# A nanobody against acyl carrier protein

The surface the binder covers is a patch of helix and loop on acyl carrier protein from Eubacteriales, where hydrophobic side chains sit among polar and charged ones. The binder is a nanobody, and each trial makes one or more swaps in the current lead, the best design so far. All structures and binding outcomes here come from computed models, not from measurements.

Target sequence: MDRNEILNKLREIFSDKLKIVSNPEMVNESTNLSTDYNIDSMKVISLIVELEELFGISIDSEDITIETLTEVGKLITFIENGK

Starting nanobody: QVQLVESGGGLVQAGGSLRLSCAASGNINGFQILGWYRQTPGSQRELVATIPSIGGKPAGNTNYVDSVKGRFTISGDNAKNTVYLQMSSLKPEDTAVYYCNLLNIPFITRRIGVYWGQGTQVTVSS

Predicted complex (target, then binder):
Amino acid sequence: MDRNEILNKLREIFSDKLKIVSNPEMVNESTNLSTDYNIDSMKVISLIVELEELFGISIDSEDITIETLTEVGKLITFIENGK
Amino acid sequence: QVQLVESGGGLVQAGGSLRLSCAASGNINGFQILGWYRQTPGSQRELVATIPSIGGKPAGNTNYVDSVKGRFTISGDNAKNTVYLQMSSLKPEDTAVYYCNLLNIPFITRRIGVYWGQGTQVTVSS
Repeated sequence: MDRNEILNKLREIFSDKLKIVSNPEMVNESTNLSTDYNIDSMKVISLIVELEELFGISIDSEDITIETLTEVGKLITFIENGK
Repeated sequence: QVQLVESGGGLVQAGGSLRLSCAASGNINGFQILGWYRQTPGSQRELVATIPSIGGKPAGNTNYVDSVKGRFTISGDNAKNTVYLQMSSLKPEDTAVYYCNLLNIPFITRRIGVYWGQGTQVTVSS
């Protein structure tokens, strides 16, 4: 799965599942969910659930920082490398 | 290492009540988000309620999915390291496996820890 395909799936998660983004086309690799969108505790946990379900990855203790989880470009790199 | 153990599930008639418990053990330091999720077969886990915590002490507002607002209450007991979900006015649609979840963000490393309990079945008969 290439980076653009990952980005498009993330846009779907942010818009349709988490409902934190009204215009998913505005999301790009420089987007920061913490500063650009008002992500809260429910949304952070829900994001982790959606990522594990959609990408088949396991986010366990100490594998990812909150900064990597919320910076879209870093998150894409994590997904791309994480299997 | 953090371990979560749920209890309190069971069979109840519609309109009834249950109280779920989630006991947390292990070394917890930093910011935490504790929550309850539920899942029916063939579906994703659905968020039910969350409560934030700093160093095991509640610190901020509870949050609920709209379908349970006014019926469910999440709370914590710092003396017992336990989080509760009080469920009232139960409906058959509340039938699911309920999972306790903890998200930990340590103050120094900021590497997130995600922990799940094994789940407890709640069945609401009509």

Residues are numbered sequentially along each chain, not by an antibody scheme, and swaps are always in the binder.

## CDR3 and the target's helix and loop

Problem: Trial 1 makes L103I in CDR3. The starting design cannot be placed reliably on the target, so the contacts of L103 are unknown. What does moving the side chain's branch point do?

Solution: The variant is a poorer predicted binder, and the starting design remains the current lead. The placement is still uncertain, so no contact can explain the loss.

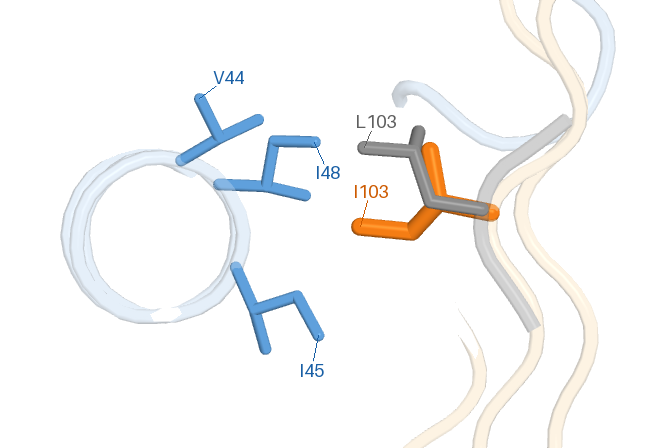
L103I near target V44, I45 and I48, with the old side chain gray, the new one orange and the target's residues blue. Throughout, dashed lines are the polar contacts of just the one model drawn; the text follows the consensus of the predictions, so the two can differ.

Problem: Trial 2 makes V114L, lengthening a hydrophobic CDR3 residue whose contacts are also unknown. How does the design fare?

Solution: Computed binding goes up, and V114L is carried forward. The complex now has a credible arrangement, with L114 against target I45 and I48. Leucine probably reaches this hydrophobic helix face more easily than valine.

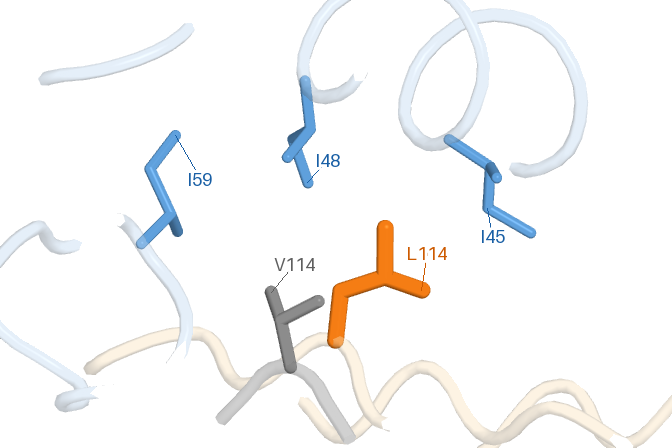
V114L with target I45, I48 and I59.

Problem: In trial 3, R111K replaces a CDR3 arginine that hydrogen-bonds to the backbone of target D63. Does the kind of positive side chain matter?

Solution: Predicted binding is about the same, so the current lead keeps R111. The lysine rests against target D63 and forms a salt bridge with it, apparently an even trade for the hydrogen bond.

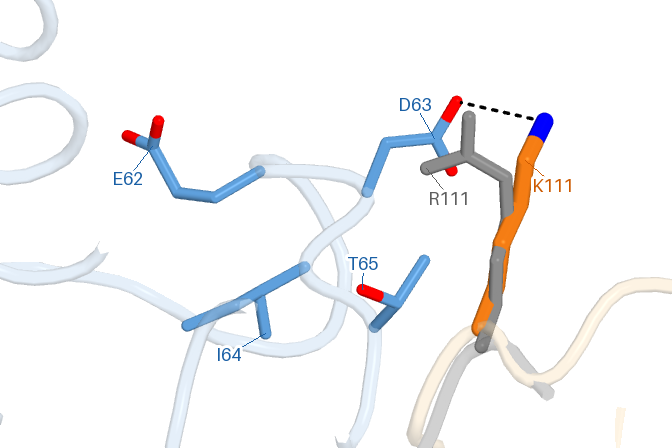
R111K beside target E62, D63, I64 and T65.

Problem: Trial 4 replaces that same arginine, with its bond to the target's D63 backbone, through R111P. What follows?

Solution: This design comes out behind in the prediction and is dropped. It has no dependable placement. Unlike arginine or lysine, proline offers the acidic loop neither a positive charge nor a hydrogen-bond donor, and it may also bend CDR3 unfavorably.

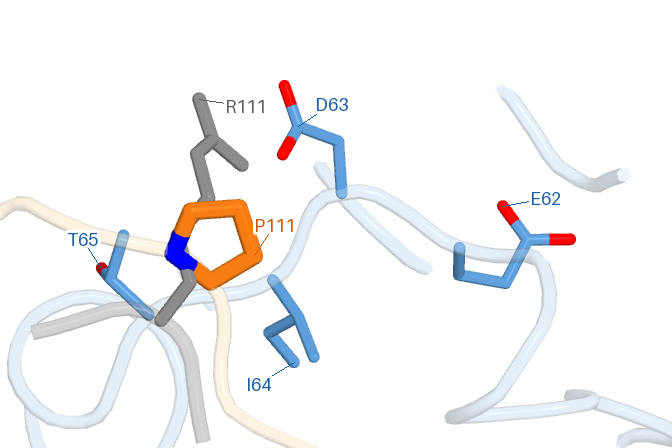
R111P beside target E62, D63, I64 and T65.

Problem: Trial 5 shortens a CDR3 side chain with I112V. The isoleucine touches target I59, I64, T65, I66 and L69, and shares a backbone hydrogen bond with I64. What is the effect?

Solution: I112V is predicted to improve binding and joins the current lead. Valine keeps the backbone bond and the contact with target I66, while binder R111 gains a hydrogen bond to the backbone of target E62. The smaller residue may let CDR3 settle better along the loop, despite touching less of it.

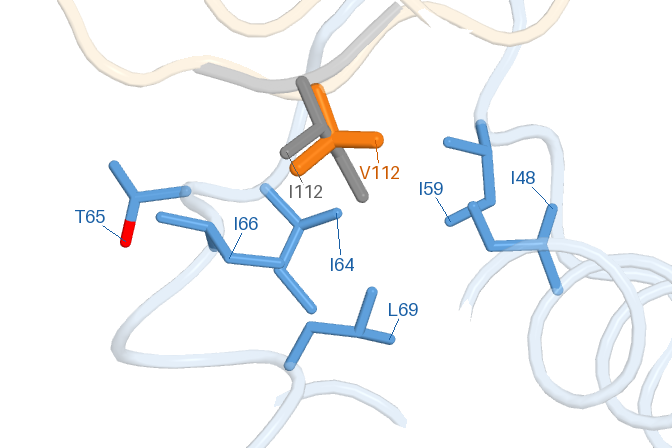
I112V among target I48, I59, I64, T65, I66 and L69.

Problem: Trial 6 makes V112I+G113S. V112 bonds to the backbone of target I64 and touches I66, while G113 has no consistent partner. How does the pair compare?

Solution: The variant is expected to be a weaker binder, and neither swap stays. I112 keeps the backbone bond and touches target I59, I64 and I66, and S113 grazes D60. Binder Y37 and L103 gain helix contacts, but L114 loses target I45. Trial 5 already favors valine over isoleucine, while the serine's own effect is unknown.

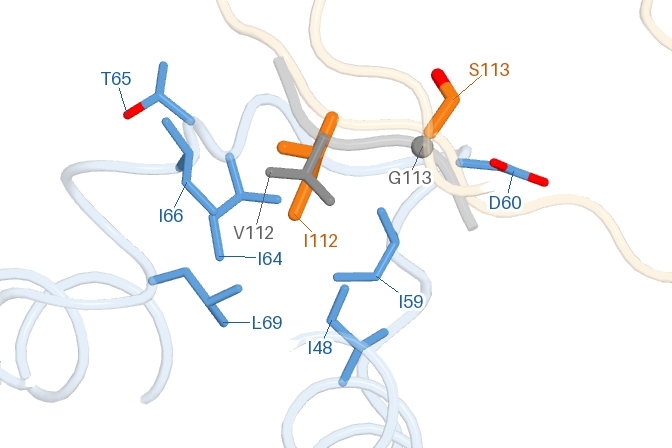
V112I+G113S with target I48, I59, D60, I64, T65, I66 and L69.

Problem: Trial 7 makes V112P, where valine lies against target I66 and pairs its backbone with I64. What happens with a ring of similar size?

Solution: Computed binding falls sharply, and V112 stays. The model no longer settles on a placement. Proline lacks a backbone NH, so it probably disrupts the pairing that both valine and isoleucine allow.

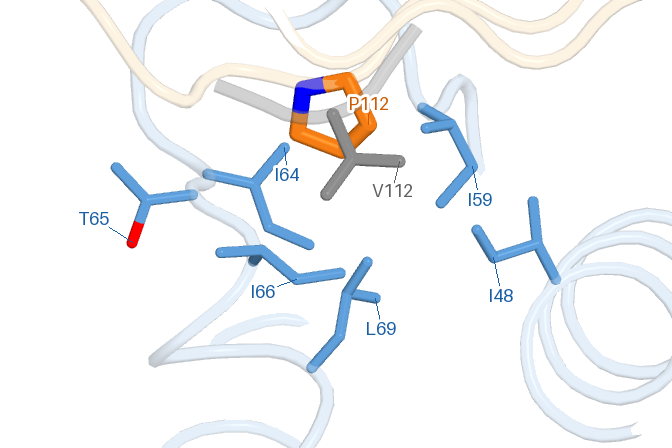
V112P among target I48, I59, I64, T65, I66 and L69.

## CDR1 and CDR2

Problem: Trial 8 makes P58F at a CDR2 position with no lasting target contact. Does the prediction change?

Solution: The variant is a better predicted binder and becomes the current lead. F58 has no lasting contact either, so the interface does not explain the gain. A change in the shape of CDR2 is one possibility.

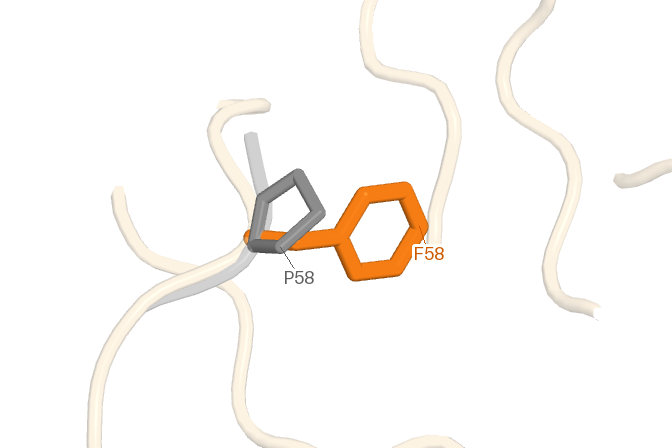
P58F, with no target residue close enough to draw.

Problem: Trial 9 makes N29D+P52D, in CDR1 and CDR2 respectively. Neither old residue engages the target consistently. What do the added acids do?

Solution: The pair comes out ahead in the prediction, and both swaps are kept. Binder D52 hydrogen-bonds to target S41, while D29 finds no partner. Elsewhere, binder I33 gains target I45, binder Y37 gains V49, and binder Q44 bonds to K17, although binder L103 loses target V44. Aspartate is a good acceptor for a serine hydroxyl, but neither swap is tested alone, so the credit cannot be assigned.

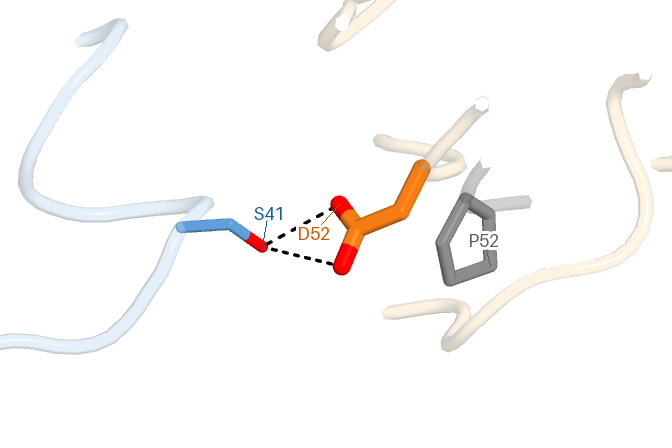
P52D next to target S41.

Problem: Trial 10 combines L34V+G56L, in CDR1 and CDR2, again where neither residue has a regular target contact. What is the result?

Solution: Computed binding goes up, and both swaps enter the current lead. Neither new side chain engages the target steadily, so contacts do not account for the gain or show which swap matters.

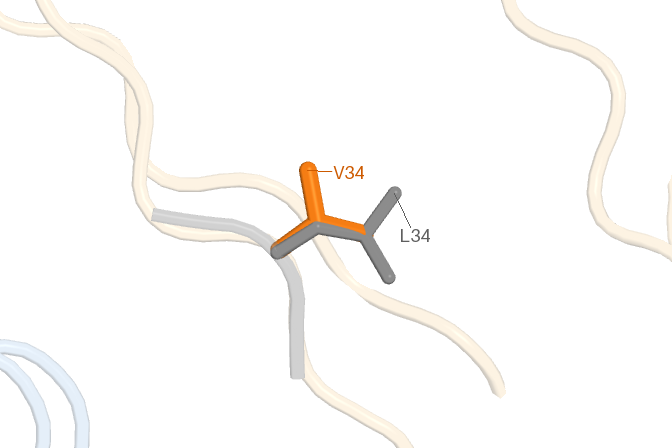
L34V, with no target residue near enough to show.

Problem: In trial 11, F31I replaces a CDR1 aromatic ring that only brushes target S41. How does the design respond?

Solution: F31I is predicted to impair binding and is set aside. I31 has no stable contact. Binder I33 moves from target V44 and I45 to M42, binder Y37 loses V49, and binder L103 picks up target S41 and V44. The ring may help position its neighbors on the helix.

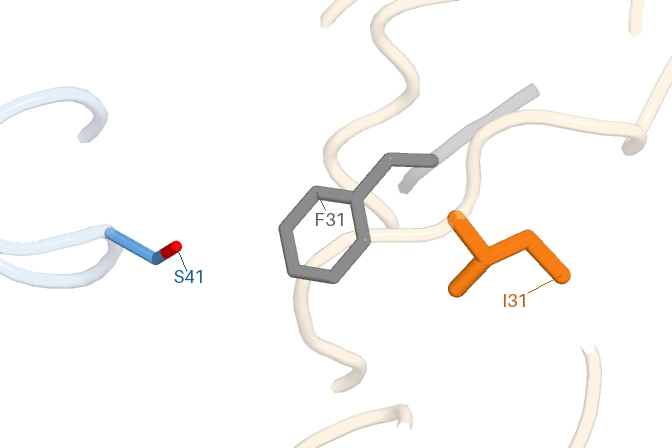
F31I near target S41.

Problem: Trial 12 makes G55N, adding a polar side chain at a CDR2 position without a steady partner. Does it matter?

Solution: The prediction is essentially level, and the current lead keeps G55. N55 also stays clear of the target, and the loop seems to accommodate either residue.

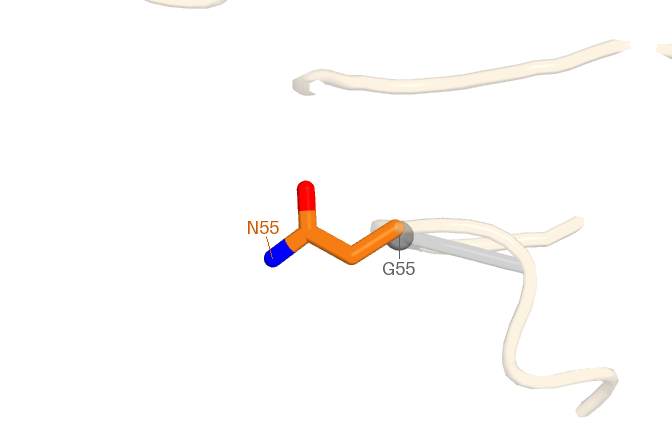
G55N, with no target residue within drawing range.

## CDR3 and its neighbors at the interface

Problem: Trial 13 makes R110P in CDR3. The arginine lies along target T65, I66 and E67, with a backbone hydrogen bond to I66 and a salt bridge to E67. What does proline do here?

Solution: The variant is a much poorer predicted binder and is discarded. P110 only skims target I64, T65 and I66, and both the backbone bond and the salt bridge are gone. Lacking a backbone NH and a charge, proline probably cannot hold this end of the loop.

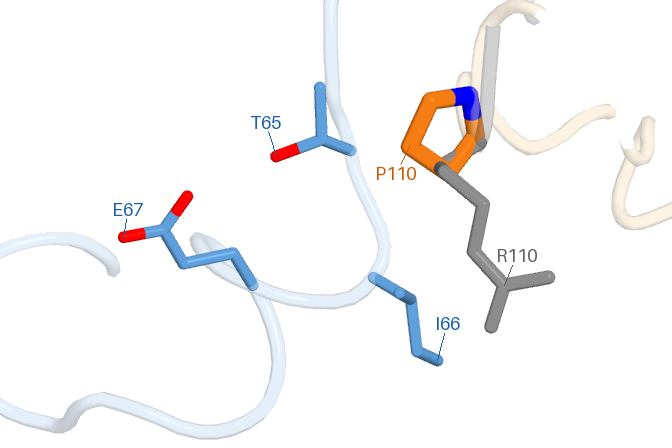
R110P with target T65, I66 and E67.

Problem: Trial 14 makes V112L+L114P. V112 touches target I66 and bonds to the I64 backbone. L114 now covers target I45, I48, V49 and E52 and bonds to the I59 backbone. How does this combination fare?

Solution: It comes out far behind in the prediction, leaving the current lead unchanged. No trustworthy placement remains. Proline could spoil the backbone pairing and helix contacts at 114, and leucine could crowd position 112, but their effects cannot be separated.

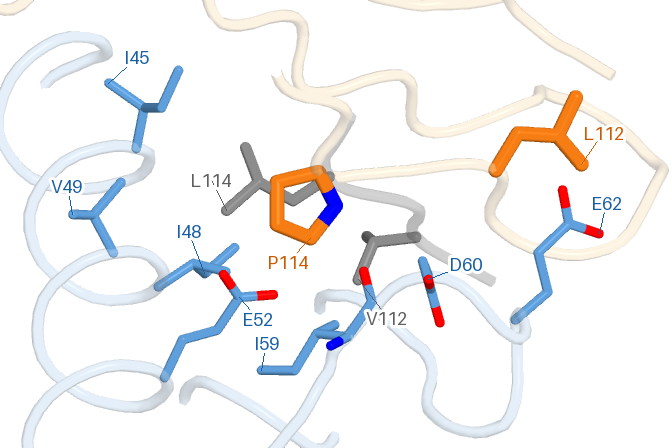
V112L+L114P laid onto the earlier design's pose, with target I45, I48, V49, E52, I59, D60 and E62.

Problem: Trial 15 makes Y115D in CDR3, where tyrosine lightly touches target D60 and E62. What comes of putting an acid there?

Solution: Computed binding hardly moves, and Y115 is retained. D115 sits near the like charge of target D60. Binder V112 gains target L69 and L114 gains a backbone hydrogen bond to D60, while binder R111 loses I64 and L114 loses I45 and V49. These gains and losses may roughly cancel.

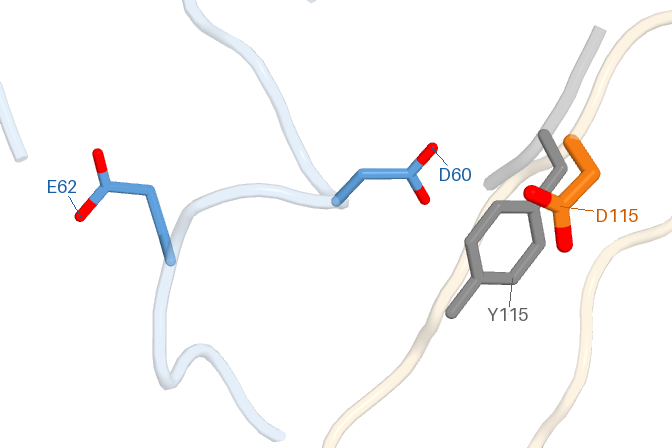
Y115D beside target D60 and E62.

Problem: Trial 16 makes I33Q+R110N. In CDR1, I33 rests on target S41, V44 and I45. R110 runs along target T65 to E67, bonding to the I66 backbone and forming a salt bridge with E67. What do neutral polar replacements do?

Solution: The design is expected to be a much weaker binder and is not kept. Of the helix residues, Q33 touches only target S41. N110 keeps the backbone bond and still touches target I66 and E67, but a hydrogen bond replaces the salt bridge. Binder Y37, Q44 and D52 lose their links to target V49, K17 and S41, while binder L103 gains S41 and V44. Lost hydrophobic cover and lost charge pairing are both plausible causes.

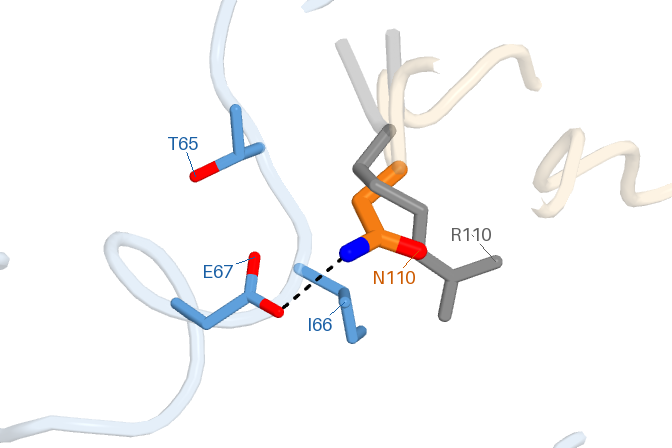
R110N with target T65, I66 and E67.

Problem: Trial 17 makes Y115G, removing the side chain that grazes target D60 and E62. What is the outcome?

Solution: Y115G is predicted to impair binding severely, and the tyrosine stays. The binder's position becomes uncertain. Since aspartate is tolerated, losing the ring is an unlikely explanation by itself. Glycine may make the backbone beside binder L114 too flexible.

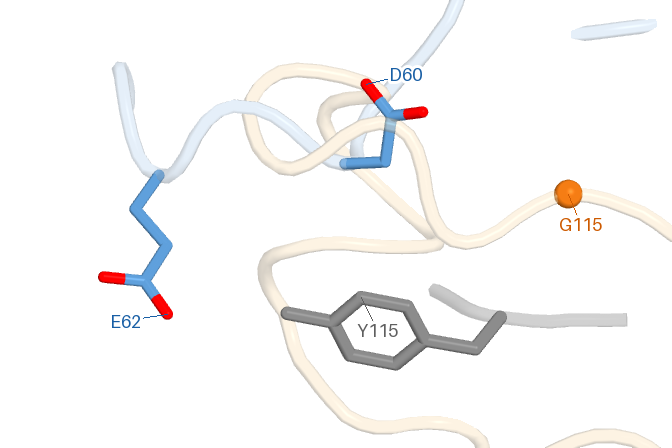
Y115G laid onto the earlier design's pose, beside target D60 and E62.

## The complex as a whole

The best design is the one from trial 10, carrying N29D+L34V+P52D+G56L+P58F+I112V+V114L. It is a far better predicted binder than the start, and its interface is modelled with confidence.

Final nanobody: QVQLVESGGGLVQAGGSLRLSCAASGNIDGFQIVGWYRQTPGSQRELVATIDSIGLKFAGNTNYVDSVKGRFTISGDNAKNTVYLQMSSLKPEDTAVYYCNLLNIPFITRRVGLYWGQGTQVTVSS

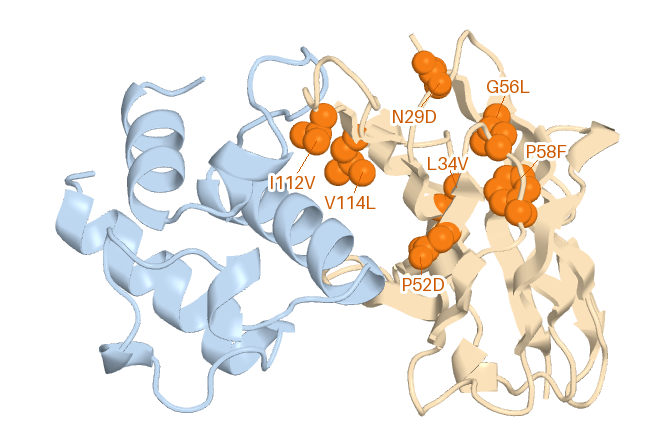
The final complex, with the target pale blue, the binder pale orange and side chains that differ from the start as orange spheres.

## What this target wants from a binder

Along the target's loop, the predictions favor a CDR3 that pairs backbone to backbone: binder R110 with target I66, V112 with I64, and L114 with I59. They favor arginine at 110 opposite target E67, either arginine or lysine at 111 near target D63, and valine over isoleucine at 112.

On the target's helix, they favor hydrophobic cover. Binder L114 and L103 lie on target I45 and I48, binder I33 on V44 and I45, and framework Y37 and W116 on V49. Hydrogen bonds border this patch, from binder D52 to target S41, binder Q44 to target K17, and binder W116 to target E52. Residues with little or no contact also count, with phenylalanine favored at binder positions 31 and 58.

The predictions argue against proline at binder positions 110 to 112, glycine at 115, and the combinations V112L+L114P and I33Q+R110N. They favor keeping CDR3's backbone pairing and the helix cover intact over simply adding contacts.